User: How does a binder grip a site that combines a strand's backbone, greasy helix side chains and several charges? The target is peptidoglycan-associated lipoprotein from Flavobacteriaceae, and the binder is a nanobody.

Target: MVARKNLYFTIQGHVCCTQLTRDAVDRKTKERNLSETRAKFVYDYFVKKGVNKRRMRYMGMRRKFPLGGDPKLDRRVEVLITHVGDTN

Starting nanobody: EVQLVESGGGLVQAGGSLRLSCAASGFDTKPIRMTWYRQAPGKEREWVAAIDDSGSTKYADSVKGRFTISRDNSKNTVYLQMNSLKPEDTAVYYCNVDVDFTDGFYISYWGQGTQVTVSS

Backbone model:
Amino acid sequence: MVARKNLYFTIQGHVCCTQLTRDAVDRKTKERNLSETRAKFVYDYFVKKGVNKRRMRYMGMRRKFPLGGDPKLDRRVEVLITHVGDTN
Amino acid sequence: EVQLVESGGGLVQAGGSLRLSCAASGFDTKPIRMTWYRQAPGKEREWVAAIDDSGSTKYADSVKGRFTISRDNSKNTVYLQMNSLKPEDTAVYYCNVDVDFTDGFYISYWGQGTQVTVSS
Repeated sequence: MVARKNLYFTIQGHVCCTQLTRDAVDRKTKERNLSETRAKFVYDYFVKKGVNKRRMRYMGMRRKFPLGGDPKLDRRVEVLITHVGDTN
Repeated sequence: EVQLVESGGGLVQAGGSLRLSCAASGFDTKPIRMTWYRQAPGKEREWVAAIDDSGSTKYADSVKGRFTISRDNSKNTVYLQMNSLKPEDTAVYYCNVDVDFTDGFYISYWGQGTQVTVSS
């Protein structure tokens, strides 16, 4: 991610174990946005590692995209390449 | 940097074999699980096989006895040996790597995919 400056990423947060597709409550903020705050946490981690902010977006997906197996595995943040820019 | 590179896809006759590779680099800690998924046109993405950090393997019923997942920890590479291939195995195969993170969740990295086409 840091060395490949032409890669663009989406950082998608997920939660388990809520009703329907609802998000979980973030215990620190008391808001129903845990999937987004997870994504933000990973985003900030990559910024600290030197990844340019312009190459990344983050979003909360709530419980919209469960994996379908063990629900604990939905406690995840996915890092996805969204496009490849011009080669340096 | 964290990077996943899939390779080994291609066109093969039914009954043939392919070996897929997923080279994972740039991880500071050992991945807890490496998984192959596949997606055929017009279908949902399907879990195929997984190997965890203890070497324990699991397979979808549709591939048991034909596919073998393995990993080479010295190269941080996971392999999928696909034997006795059938036209219904035609799909884009994706490597997925899960890494523990703080705060009780994990980061899941996806590769770009490699096409496998099995002709009858």

Advisor: It has to satisfy polar groups while covering nonpolar ones. Here the binder's CDR3 loop pairs its backbone with target R75, V77 and V79, and rests side chains against the helix carrying F41, V42 and Y45. Numbering is sequential along each chain, without an antibody scheme. All structures and binding effects here are computed, so treat them as plausible guesses rather than measurements.

User: The first step makes two binder replacements, Y106L and Y109F. Y106 touches target L73, R75 and R76 and hydrogen-bonds to L73's backbone, while Y109 touches target F46 and V79. Is predicted binding stronger or weaker?

Advisor: Far weaker in the prediction, so the starting design remains the incumbent, our best so far. No reliable bound arrangement emerges. Leucine cannot make tyrosine's side-chain hydrogen bond, which may matter, but either replacement could be responsible.

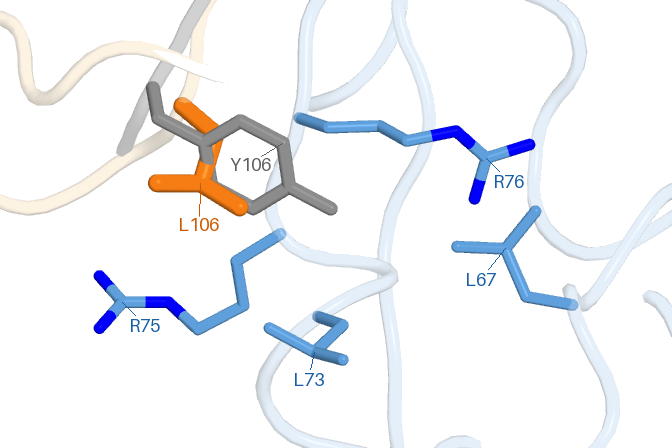
Y106L is shown near target L67, L73, R75 and R76, with the old side chain gray, the new one orange and the target blue. Dashes in these pictures mark polar contacts in a single prediction; the description keeps to bonds found in a majority of the models.

User: Next come S108R and Y109Q. S108 touches target E78 and pairs with the V77 and V79 backbone, and Y109 lies against target F46 and V79. Would this variant improve on the incumbent?

Advisor: Yes, it is a predicted improvement and becomes the incumbent. R108 keeps serine's contacts, while Q109 retains target V79 but loses F46. Arginine's positive charge may suit the acidic E78, although no salt bridge appears and neither replacement is tested alone.

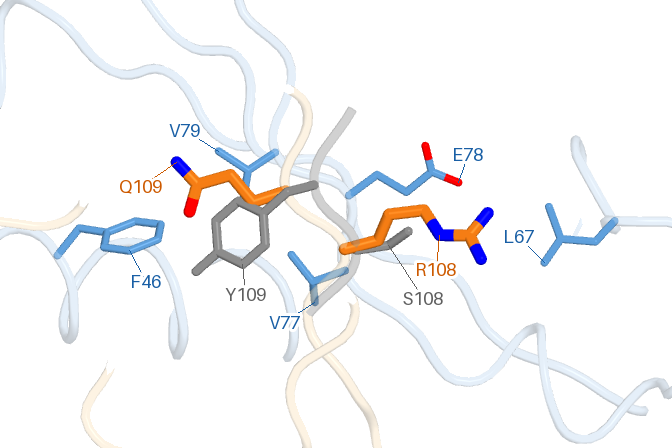
S108R and Y109Q are shown with target F46, V77, E78 and V79.

User: Building on that, take F105Y and I107L. F105 nestles among target R38, F41, V42, R75, R76 and V77, and I107 touches V42. Is this predicted to bind more strongly?

Advisor: No, it appears comparable, and the incumbent stays. L107 adds target V77 and V79, whereas Y105 keeps only R38, R75 and V77. A gain and a loss may be cancelling.

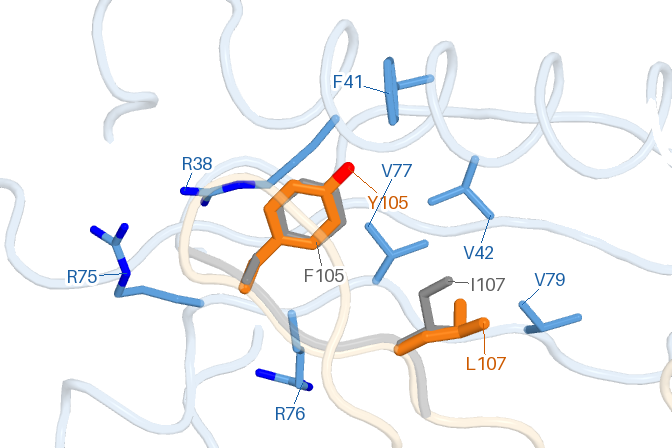
F105Y and I107L appear among target R38, F41, V42, V77 and V79.

User: Now pair F105Y, in that same niche, with D28F. Binder D28, in CDR1, hydrogen-bonds to target Y45 and forms a salt bridge with K49. Stronger or weaker?

Advisor: Neither; predicted binding is about equal, so the incumbent is unchanged. F28 finds no lasting partner, and Y105 again loses target F41, V42 and R76. New contacts may compensate: binder F27 meets target Y45 and F46, and binder V2 meets target M1.

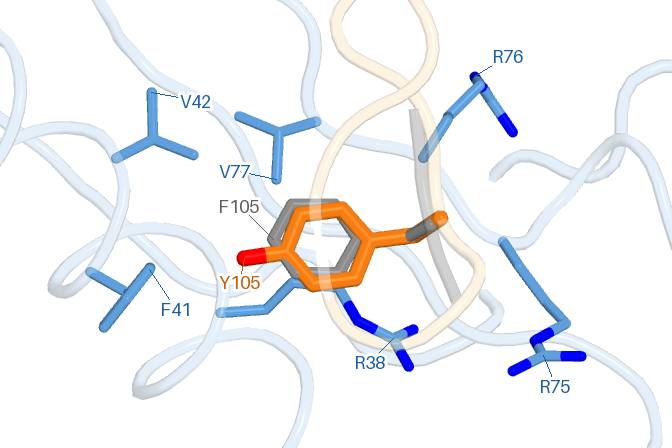
F105Y is shown with target R38, F41, V42 and R75.

User: What about T102M and Y106W? T102 only grazes target F41, and Y106 lies along target L73, R75 and R76. Would adopting them help?

Advisor: No, the prediction is a large setback. Yet M102 settles against target F41, W106 keeps most of tyrosine's contacts and adds target L67, and binder V2 reaches target M1. These contacts do not explain the loss.

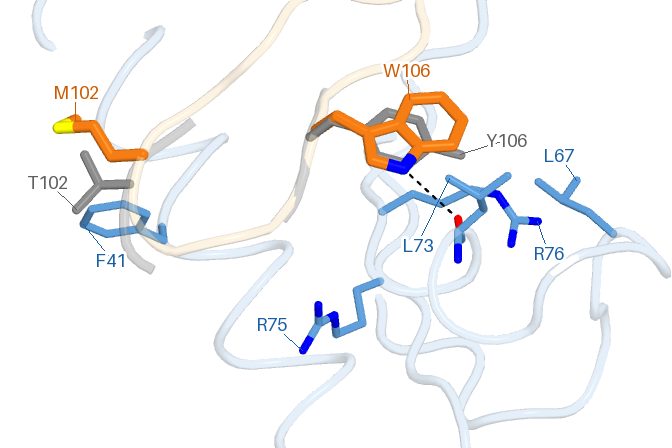
Y106W and T102M appear beside target F41, L67, L73 and R76.

User: Consider F101Y with T102L. F101 rests on target F41, V42 and Y45, while T102 brushes F41. Is stronger binding expected?

Advisor: No, it is predicted to be far weaker, with no dependable placement on the target. A hydroxyl may be unwelcome on that nonpolar patch. However, this step and the previous one both enlarge binder residue 102, which is another possible cause.

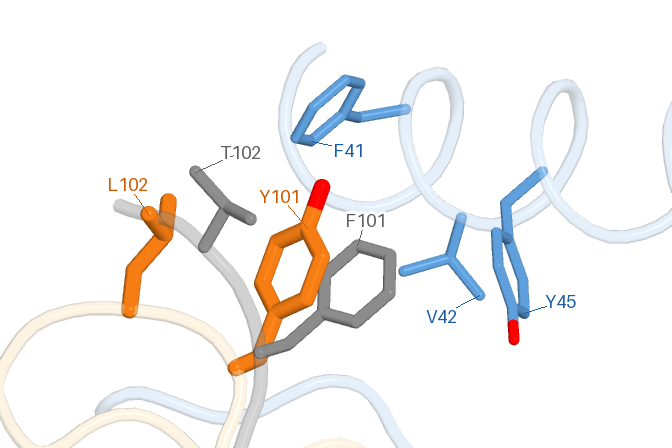
F101Y and T102L are overlaid on the earlier design's pose beside target F41, V42 and Y45.

User: The next step makes D28F and F105L. D28 has its polar links to target Y45 and K49, and F105 spans the target's helix and strand. Which word fits, stronger or weaker?

Advisor: Weaker, as modelled. F28 now touches target Y45 and F46, and binder D103 gains a backbone hydrogen bond to target R75, but L105 loses F41, V42 and R75. The comparable D28F and F105Y variant differs only at 105, suggesting that an aromatic ring fills this niche better than leucine.

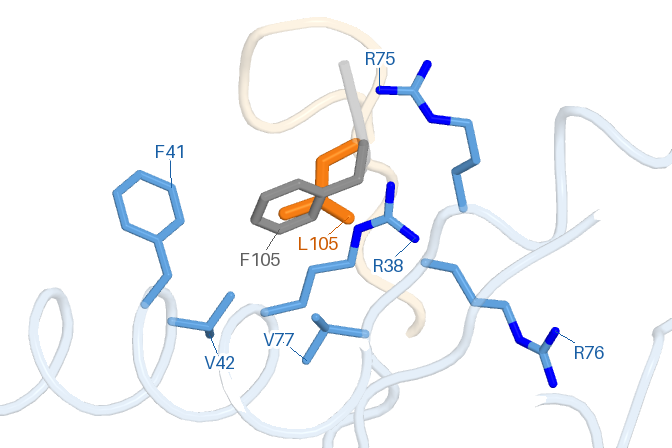
F105L is shown among target R38, F41, V42, R75 and V77.

User: Suppose F101Y comes with R108K. F101 lies on target F41, V42 and Y45, while R108 touches target E78 and pairs with the V77 and V79 backbone. Would this improve on the incumbent?

Advisor: No, it is a large predicted setback, and the complex is too uncertain to read contacts from. Lysine preserves the charge, so suspicion leans toward the recurring F101Y, though arginine's shape could matter too.

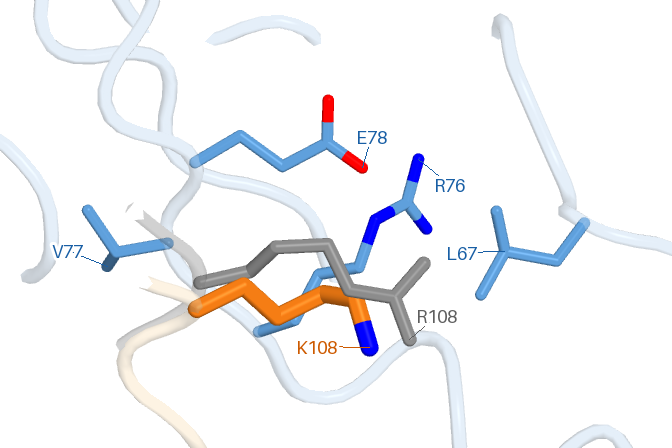
R108K appears with target L67, R76, V77 and E78.

User: Now F101Y comes with R33I. Binder R33, in CDR1, only skims target L73, while F101 covers the helix patch. Is this predicted to bind more strongly?

Advisor: No, it is expected to bind far more weakly, with no trustworthy bound structure. F101Y fares badly with each different partner, which suggests that the patch tolerates its hydroxyl poorly.

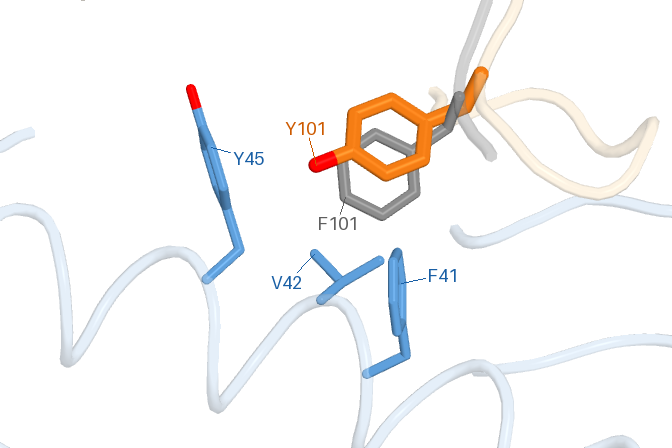
F101Y is shown against target F41, V42 and Y45.

User: At those same positions, facing target L73 and the helix, try R33Q and F101L. Stronger or weaker?

Advisor: Far weaker in the prediction, again without a settled arrangement. Leucine is nonpolar but may not cover target F41 and Y45 as a flat ring does. Losing binder R33 could also contribute.

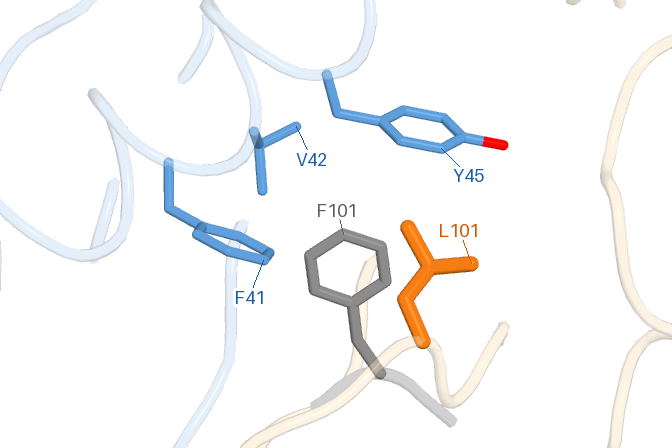
F101L is shown against target F41, V42 and Y45.

User: D28W and R108F replace the binder's charged residues beside target K49 and E78, respectively. Would that swap be an improvement?

Advisor: No, a major computed setback, with no credible fit to the target. Bulky aromatics may suit these charged neighbours poorly. Since an earlier variant loses D28 at little predicted cost, R108F is the likelier cause.

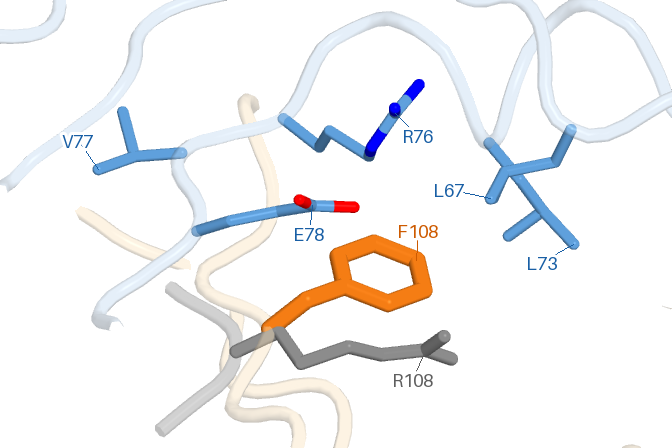
R108F appears near target L67, R76, V77 and E78.

User: Next are D103N and R108P. D103 lightly touches target F41, and R108 pairs with the target strand. Is tighter binding predicted?

Advisor: No, modelled binding is far weaker, and the binder's placement is unresolved. Proline lacks the backbone NH used in strand pairing, so it plausibly disrupts the link to target V77 and V79. D103N's share is unknown.

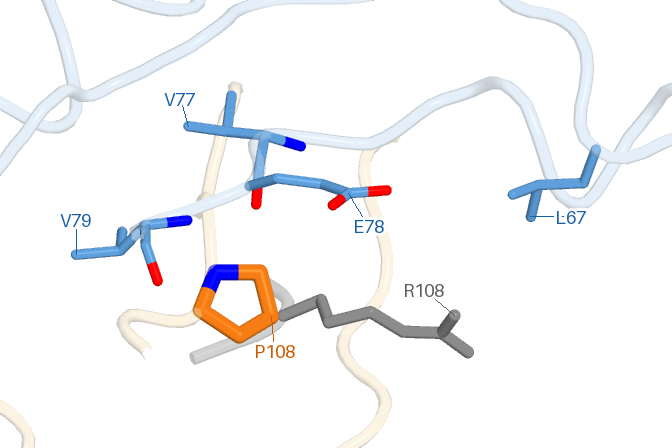
R108P is overlaid on the earlier design's pose near target V77, E78 and V79.

User: Take T102P and F105E. T102 sits at the fringe of target F41, and F105 fills the niche between target V42 and V77. Stronger or weaker?

Advisor: Much weaker, by prediction, and no convincing complex forms. Despite nearby target arginines, glutamate probably cannot replace a ring against valines, and proline may also distort the loop.

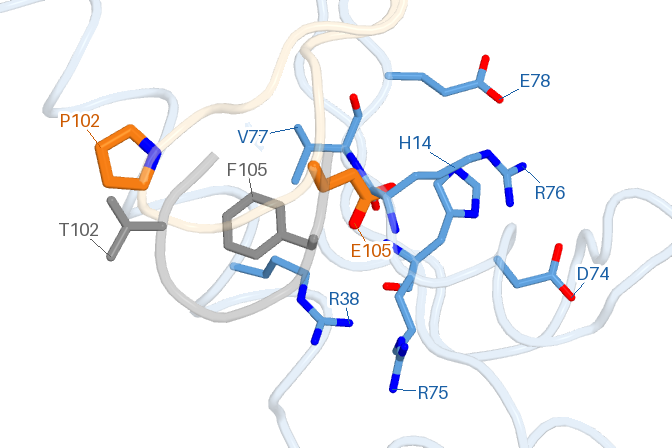
F105E and T102P are overlaid on the earlier design's pose near target R38, R75, R76 and V77.

User: F105A changes that same niche residue, and R108I changes the neighbour of target E78. Would they improve the incumbent?

Advisor: No, a large setback is expected, with no reliable contacts to inspect. Alanine probably leaves the niche empty, and isoleucine removes a positive charge beside E78. Their effects cannot be separated.

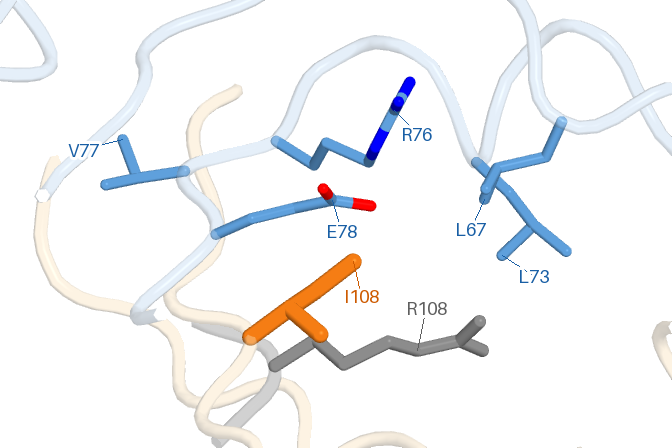
R108I is shown with target L67, R76, V77 and E78.

User: How about D28H with Y106W? D28 engages target Y45 and K49, and Y106 lies along target L73, R75 and R76. Is stronger binding predicted?

Advisor: No, it appears comparable, so the incumbent stands. H28 only grazes target Y45. W106 adds target L67 and a hydrogen bond to R75's backbone, and binder V5 meets target R4. Tryptophan thus seems tolerable, pointing tentatively to T102M in the earlier loss.

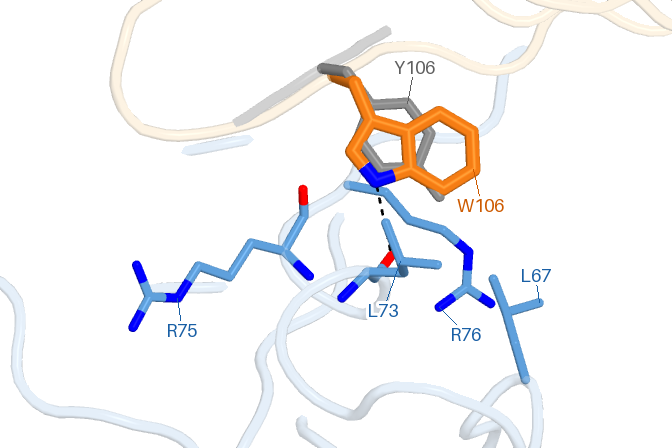
Y106W appears beside target L67, L73, R75 and R76.

User: Now G104D and I107L. G104 hardly reaches target R75, and I107 touches target V42. Stronger or weaker?

Advisor: Predicted binding is stronger, making this the incumbent. D104 forms salt bridges with target R38 and R75, plus a backbone hydrogen bond to R75. L107 touches target V42, V77 and V79. Charge pairing and fuller nonpolar packing may both help, but neither is isolated.

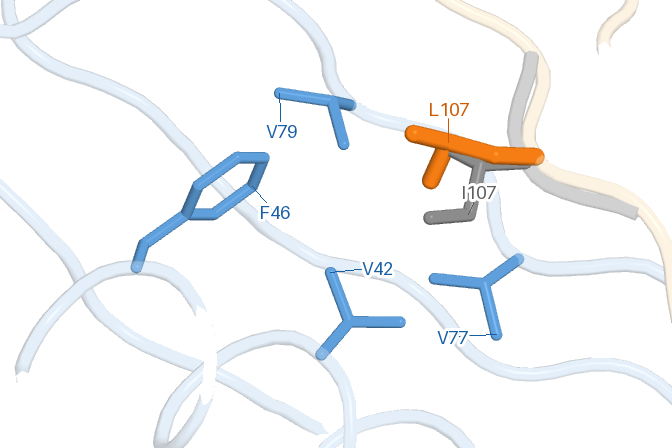
I107L is shown with target V42, F46, V77 and V79.

User: Which design comes out best overall?

Advisor: The one carrying G104D, I107L, S108R and Y109Q. It is predicted to bind far better than the start, with moderate confidence in its modelled interface.

Its sequence: EVQLVESGGGLVQAGGSLRLSCAASGFDTKPIRMTWYRQAPGKEREWVAAIDDSGSTKYADSVKGRFTISRDNSKNTVYLQMNSLKPEDTAVYYCNVDVDFTDDFYLRQWGQGTQVTVSS

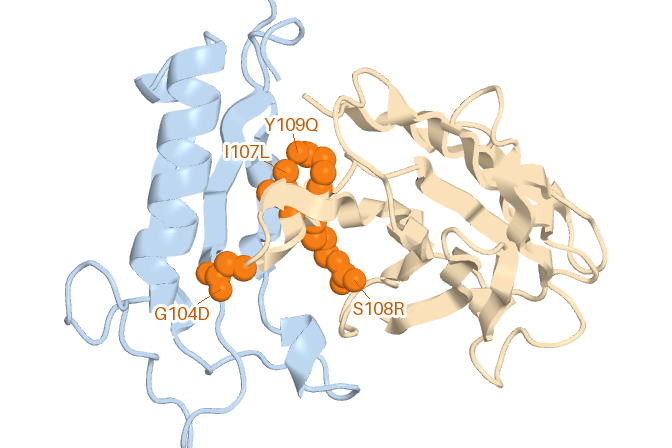
The whole complex shows the target in pale blue and the binder in pale orange, with side chains changed from the start as orange spheres.

User: What does this target want from a binder?

Advisor: The predictions favor a CDR3 whose residues 106 and 108 pair with the backbone of target R75, V77 and V79. They favor phenylalanine at binder 101 against the helix, and aromatic rings at 105 and 106. Around that core, the best design has aspartate at 104 by target R38 and R75, leucine at 107 among the valines, arginine at 108 by target E78 and glutamine at 109, though these arrive in pairs.

They disfavor variants with tyrosine or leucine at 101, nonaromatic residues at 105, or larger residues or proline at 102. Every variant replacing R108 also fares poorly, although always alongside another change.